Side-chain changes in a minibinder against a Sumerlaeota nucleotidyl transferase domain protein

The target is a polymerase nucleotidyl transferase domain-containing protein from unclassified Candidatus Sumerlaeota; the sequence shown may be one domain of it.

Target: MTVRNRNIDISDEKIEAFCRKWKIRELSLFGSVLREDFGPESDVDFLVVFAPEANWSLLDVIGAEQELSALLGRPVDLVEKQVVKNSANWIRRRHILNTARTVYDG

Starting minibinder, 82 residues: SKEKEKKLNRLRAKMKRLKRRMNKDMSEIIALYKALKSSEGSGSESSKEEIEEKILYLIAEYQDYKKEYLELEKLLKDVEAQ

Co-folded model of the target and the binder:
Amino acid sequence: MTVRNRNIDISDEKIEAFCRKWKIRELSLFGSVLREDFGPESDVDFLVVFAPEANWSLLDVIGAEQELSALLGRPVDLVEKQVVKNSANWIRRRHILNTARTVYDG
Amino acid sequence: SKEKEKKLNRLRAKMKRLKRRMNKDMSEIIALYKALKSSEGSGSESSKEEIEEKILYLIAEYQDYKKEYLELEKLLKDVEAQ
């Protein structure tokens, strides 16, 4: 299976290898990649849950983000699910959490 | 120093992308506000509510991006000082 979403094309094996390397328990798509207004310059937004034993710094997460961007051939934004859950911006919090589409569940 | 420069380049690239997203959000907010004004005499109430909800979402997104940008700016300065 090489396509999980009509707007991006990456093998399940590559996603799995990336997630194992970075100790990711859950990886989900959200934002414009799930919509018809997704274009060639659009970032691909991912919601991520790291395993409890992962203790990544902000720089580590940016590094993981750039590695995934290289795998997809497009800019990527990795957003931690807990950061969204803790956001005071309830409109964005509700929308992201209700619309996210899981692509990896370890 | 090569490791430091890699960290700085990563941070600068992320900050540039955040700024681009903030600018796009602001442009879209302005366009939707104009659409809202144009529909006041002839639009349906549900269509108007949909536009208003999108504007509120984009404002929230802009604010979250700005918060992240300021965080990265502080981290950039810390890395530069090392």

The site on the target includes a hydrophobic helical patch (L58, L59, I62), an acidic cluster (D43, D45, E65, D77) and a mixed loop and helix from S87 to I96. The binder meets it with two helices. All structures and outcomes here are computed, and none has been measured. Each design is made from, and compared with, the best so far, called the incumbent.

The first design changes L to H at position 11, in binder helix 1, where leucine rests against target L59. The predicted verdict is a greatly impaired binder. No reliable bound arrangement emerges, perhaps because a polar ring suits this hydrophobic patch poorly.

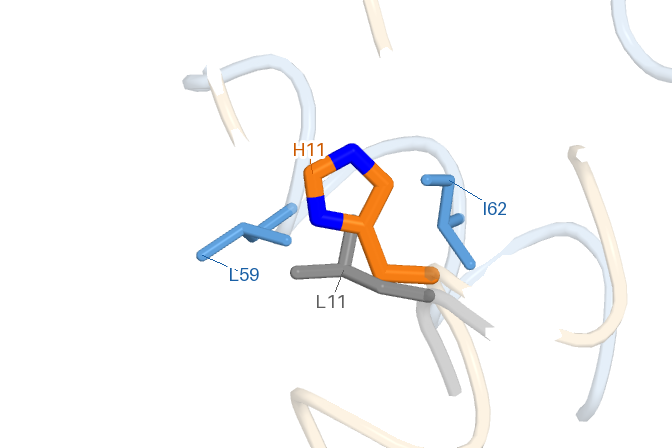
L to H at binder position 11, with the old side chain gray, the new one orange, and target L59 and I62 blue. Throughout, dashed lines are the polar contacts of just the one model drawn; the text follows the consensus of the predictions, so the two can differ.

The next design combines K to R at position 14 with E to Q at position 61. The lysine lies against target I62 and forms salt bridges with E65 and D77; the glutamate pairs with target R92. The computed outcome is strongly negative for binding. The binder cannot be placed with confidence, and either arginine's bulkier tip or the lost negative charge could be responsible.

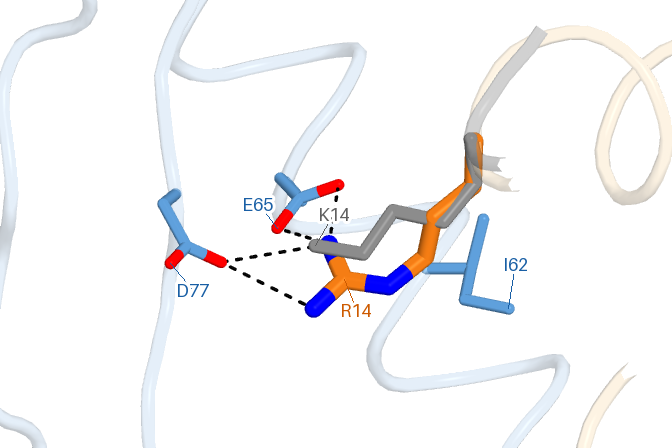
K to R at position 14, with target I62, E65 and D77.

In helix 2, D to I at position 64 replaces an aspartate that hydrogen-bonds to target N89 and pairs with R92. If this change is applied, binding is expected to go down. The resulting complex is uncertain, but isoleucine can make neither polar interaction, which probably matters.

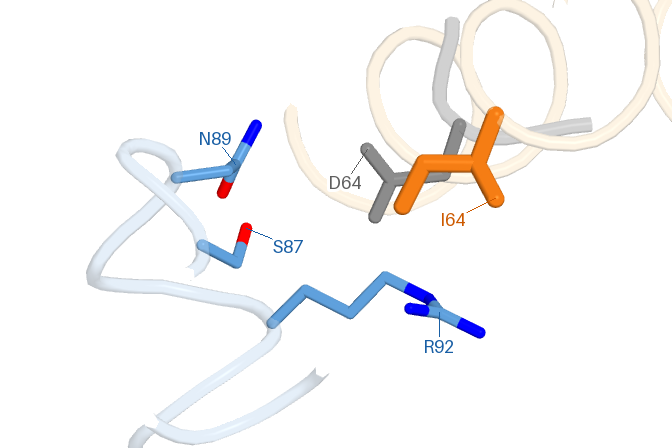
D to I at position 64, with target S87, N89 and R92.

R to Y at position 21 comes with A to F at position 60. The arginine bridges target D43, D45 and D77, and the alanine sits against target N89. The modelled verdict is an impaired binder. Binder Y21 hydrogen-bonds to target D43 and D77, while F60 adds contact with target I91. Losing charge at the acidic cluster may outweigh these gains, though the added bulk could also hurt.

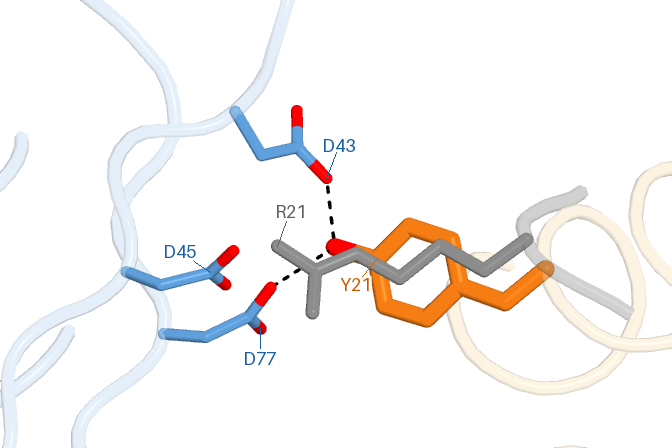
R to Y at position 21, with target D43, D45 and D77.

L to D at position 72 replaces a leucine that touches target L58. Against the incumbent, the computed outcome is sharply negative. No dependable complex is obtained, plausibly because burying a carboxylate against hydrophobic residues is costly.

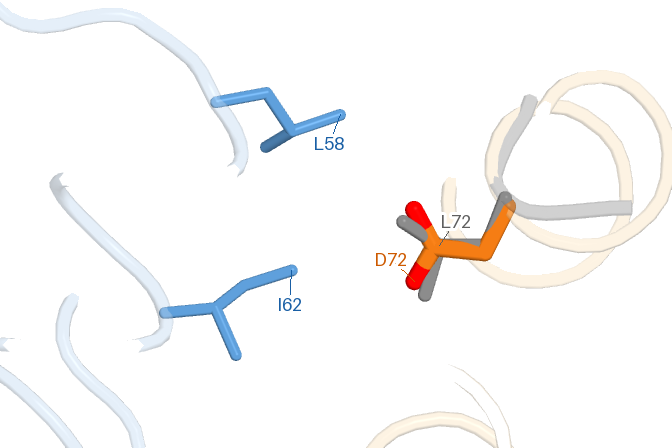
L to D at position 72, laid onto the earlier design's pose, with target L58 and I62.

A to T at position 13 accompanies Y to H at position 65. The old residues only graze target Q66 and R92, respectively. With both applied, binding is predicted to go up, and this design becomes the incumbent. The new residues also make only light contact, with binder H65 now reaching target D77. Binder D64 gains a hydrogen bond to target S87, while E61 loses its salt bridge to target R92. These contacts do not clearly explain the gain.

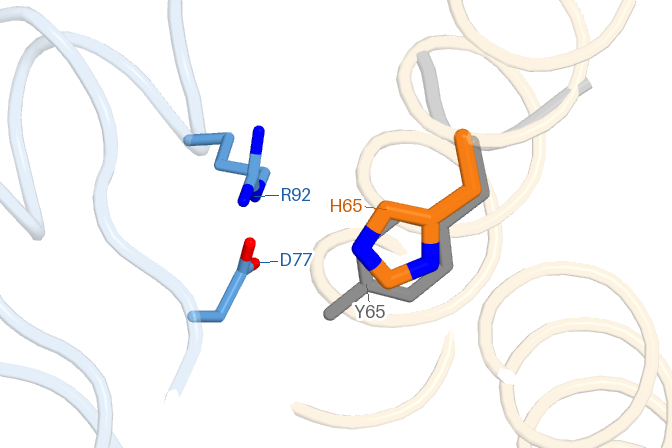
Y to H at position 65, with target D77 and R92.

K to I at position 24 alters a residue that brushes target S42. The predicted verdict is an equivalent binder, so the incumbent stays. Isoleucine makes no lasting target contact, suggesting a peripheral position.

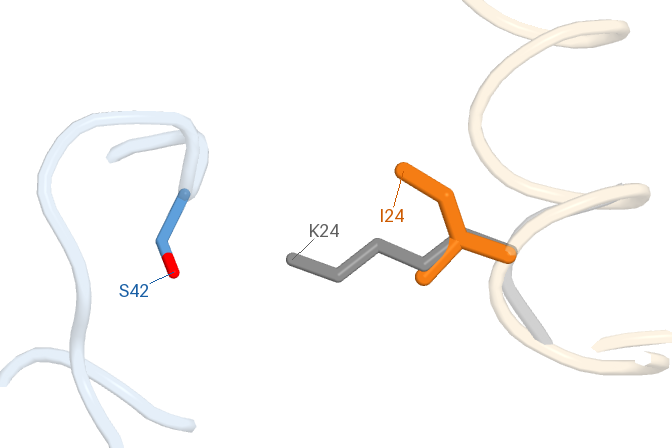
K to I at position 24, with target S42.

L to M at position 11 is paired with A to F at position 60, where the old residues meet target L59 and N89, respectively. The computed outcome is strongly negative. Methionine still touches target L59 and phenylalanine reaches target I91, but binder D64 loses its bond to target S87 and its packing against N89. The ring may disturb that loop, although neither change is tested alone.

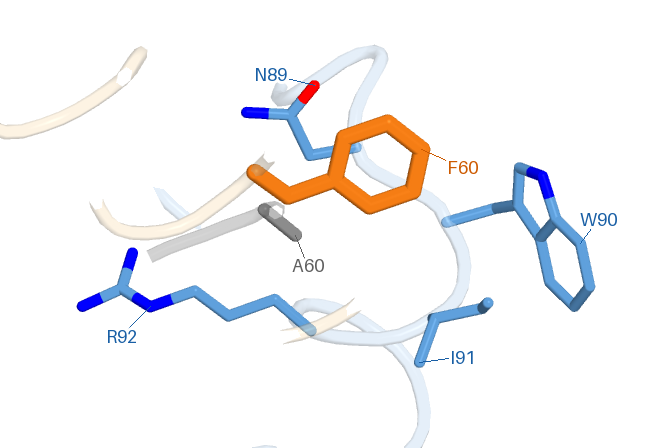
A to F at position 60, with target N89, W90, I91 and R92.

E to Y at position 61 and D to Q at position 64 replace two acids beside target R92; the aspartate also bonds to target S87 and N89. If both are applied, binding is expected to stay flat, and neither is kept. Binder Y61 lies against target F30, R92, H95 and I96 and hydrogen-bonds to H95, while Q64 merely rests on target R92. The ring's wider contact may offset the lost polar interactions.

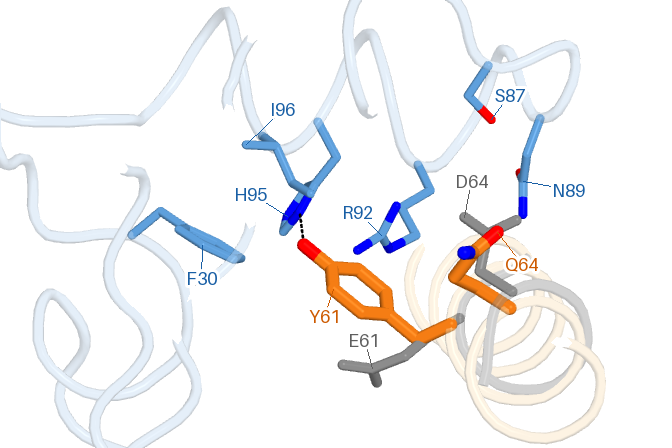
E to Y at position 61 and D to Q at position 64, with target F30, S87, N89, R92, H95 and I96.

R to Y at position 17 replaces an arginine that pairs with target D43 and E65 and bonds to the backbone of target V76. The predicted verdict is an improved binder, and the change is carried forward. Tyrosine lies across target D43, P75 and D77. Binder E61 regains its salt bridge to target R92, and H65 hydrogen-bonds to target D77. A ring may suit the surface around the proline better than another positive charge.

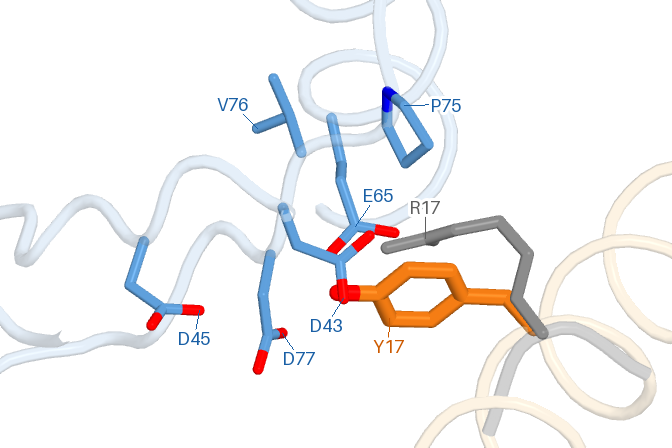
R to Y at position 17, with target D43, D45, E65, P75, V76 and D77.

L to E at position 56 alters a side chain resting on target I91. The computed outcome is flat for binding, and leucine stays. Glutamate keeps the contact, presumably through its methylene groups.

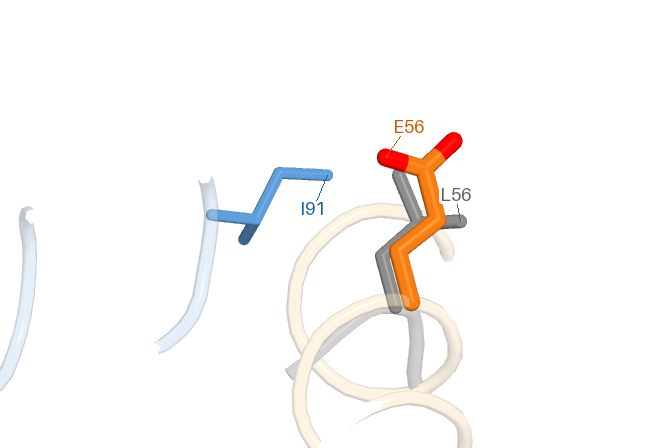
L to E at position 56, with target I91.

L to Y at position 11 replaces the leucine against target L59. If this change is made, predicted binding falls steeply. Tyrosine touches target L59 and I62, but binder L72 loses contact with target L58 and I62, and R10 loses its backbone hydrogen bond to target Q66. The larger ring may wedge the surfaces apart.

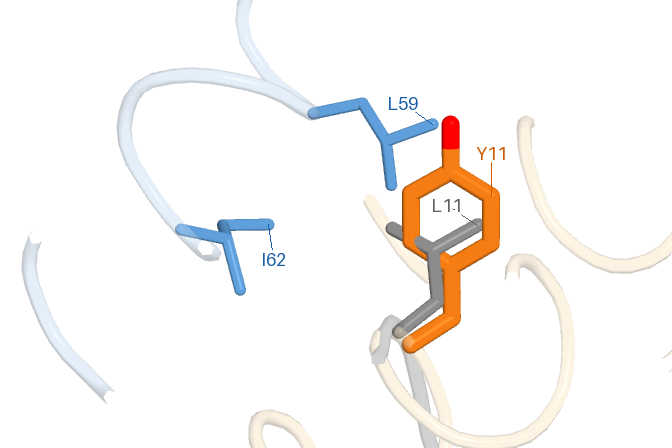
L to Y at position 11, with target L59 and I62.

R to K at position 20 comes with Y to D at position 57. The arginine pairs with target D43, and the tyrosine lies against target R92 and H95. The modelled verdict is a severely impaired binder. No trustworthy placement results. Losing the ring seems the likelier cause, since lysine preserves the charge, but the two effects are not separated.

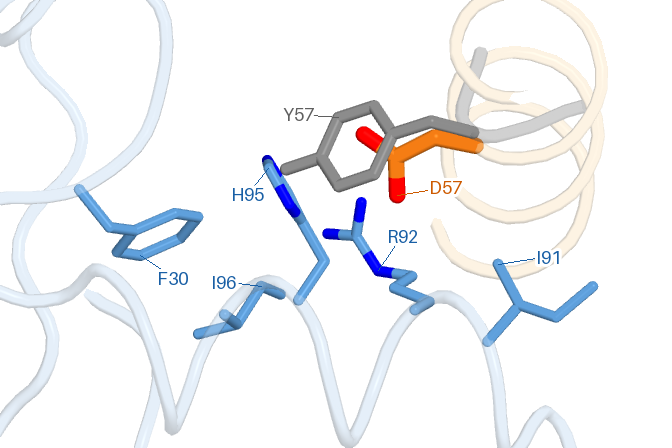
Y to D at position 57, with target F30, I91, R92, H95 and I96.

K to H at position 14 replaces the lysine spanning target I62, E65 and D77. Computed against the incumbent, the outcome is strongly negative. The bound geometry is unresolved; histidine, shorter and mostly neutral, probably cannot sustain the salt bridges.

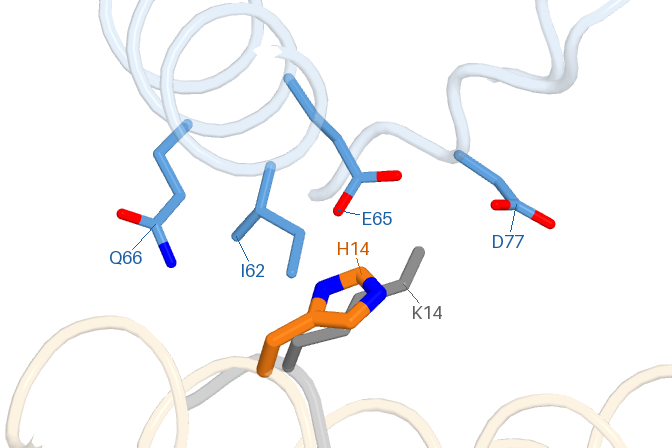
K to H at position 14, with target I62, E65, Q66 and D77.

R to L at position 10 is combined with L to V at position 72. In the incumbent, the arginine contacts target L59, I62, G63 and Q66, and the leucine touches target L58 and I62. With both applied, binding is expected to rise, and both are kept. Binder L10 rests on target L59 and Q66, V72 retains target I62, and binder L75 regains contact with target L59. The pair may fit the hydrophobic patch more comfortably, though neither can be credited alone.

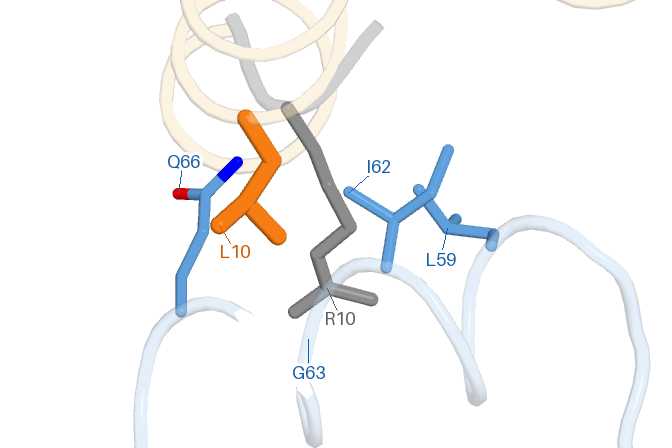
R to L at position 10, with target L59, I62, G63 and Q66.

Y to I at position 62 changes a binder residue with no persistent target contact. The predicted verdict is an improved binder, which becomes the incumbent. Isoleucine makes no steady contact either, but binder D64 recovers its bond to target S87 and packing against N89, and H65 bonds to target D77. An indirect effect through the packing of the binder's helices is possible.

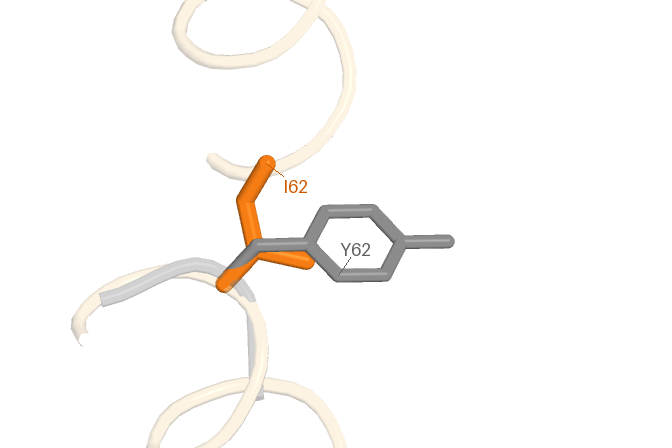
Y to I at binder position 62, with no target residue near enough to draw.

This design is the best overall and is predicted to bind far better than the start. It carries L10, T13, Y17, I62, H65 and V72.

Final design: SKEKEKKLNLLRTKMKYLKRRMNKDMSEIIALYKALKSSEGSGSESSKEEIEEKILYLIAEIQDHKKEYLEVEKLLKDVEAQ

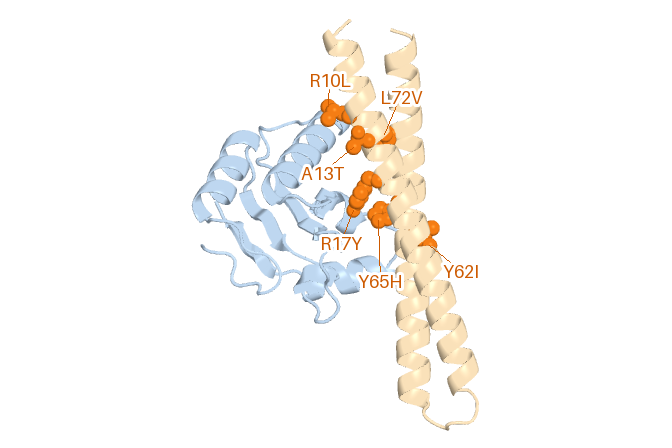
The final complex, with the target pale blue, the binder pale orange and side chains that differ from the start as orange spheres.

At the target's hydrophobic patch, the predictions favor moderately sized aliphatic side chains: binder L11, with L10 and V72 supported as a pair. At the acidic cluster they favor keeping binder K14 and probably R21 as positive charges, beside an aromatic Y17. Along target S87 to H95, they appear to favor a ring at binder position 57, a small residue at 60 and acids at 61 and 64, although Y61 with Q64 does about as well. Away from direct contact, isoleucine is preferred to tyrosine at binder position 62, while positions 24 and 56 tolerate the changes tried.

The predictions disfavor histidine or tyrosine at binder position 11, histidine at 14, isoleucine at 64 and aspartate at 72. Arginine at 14, tyrosine at 21, aspartate at 57 and phenylalanine at 60 are also suspect, though each is seen only alongside another change.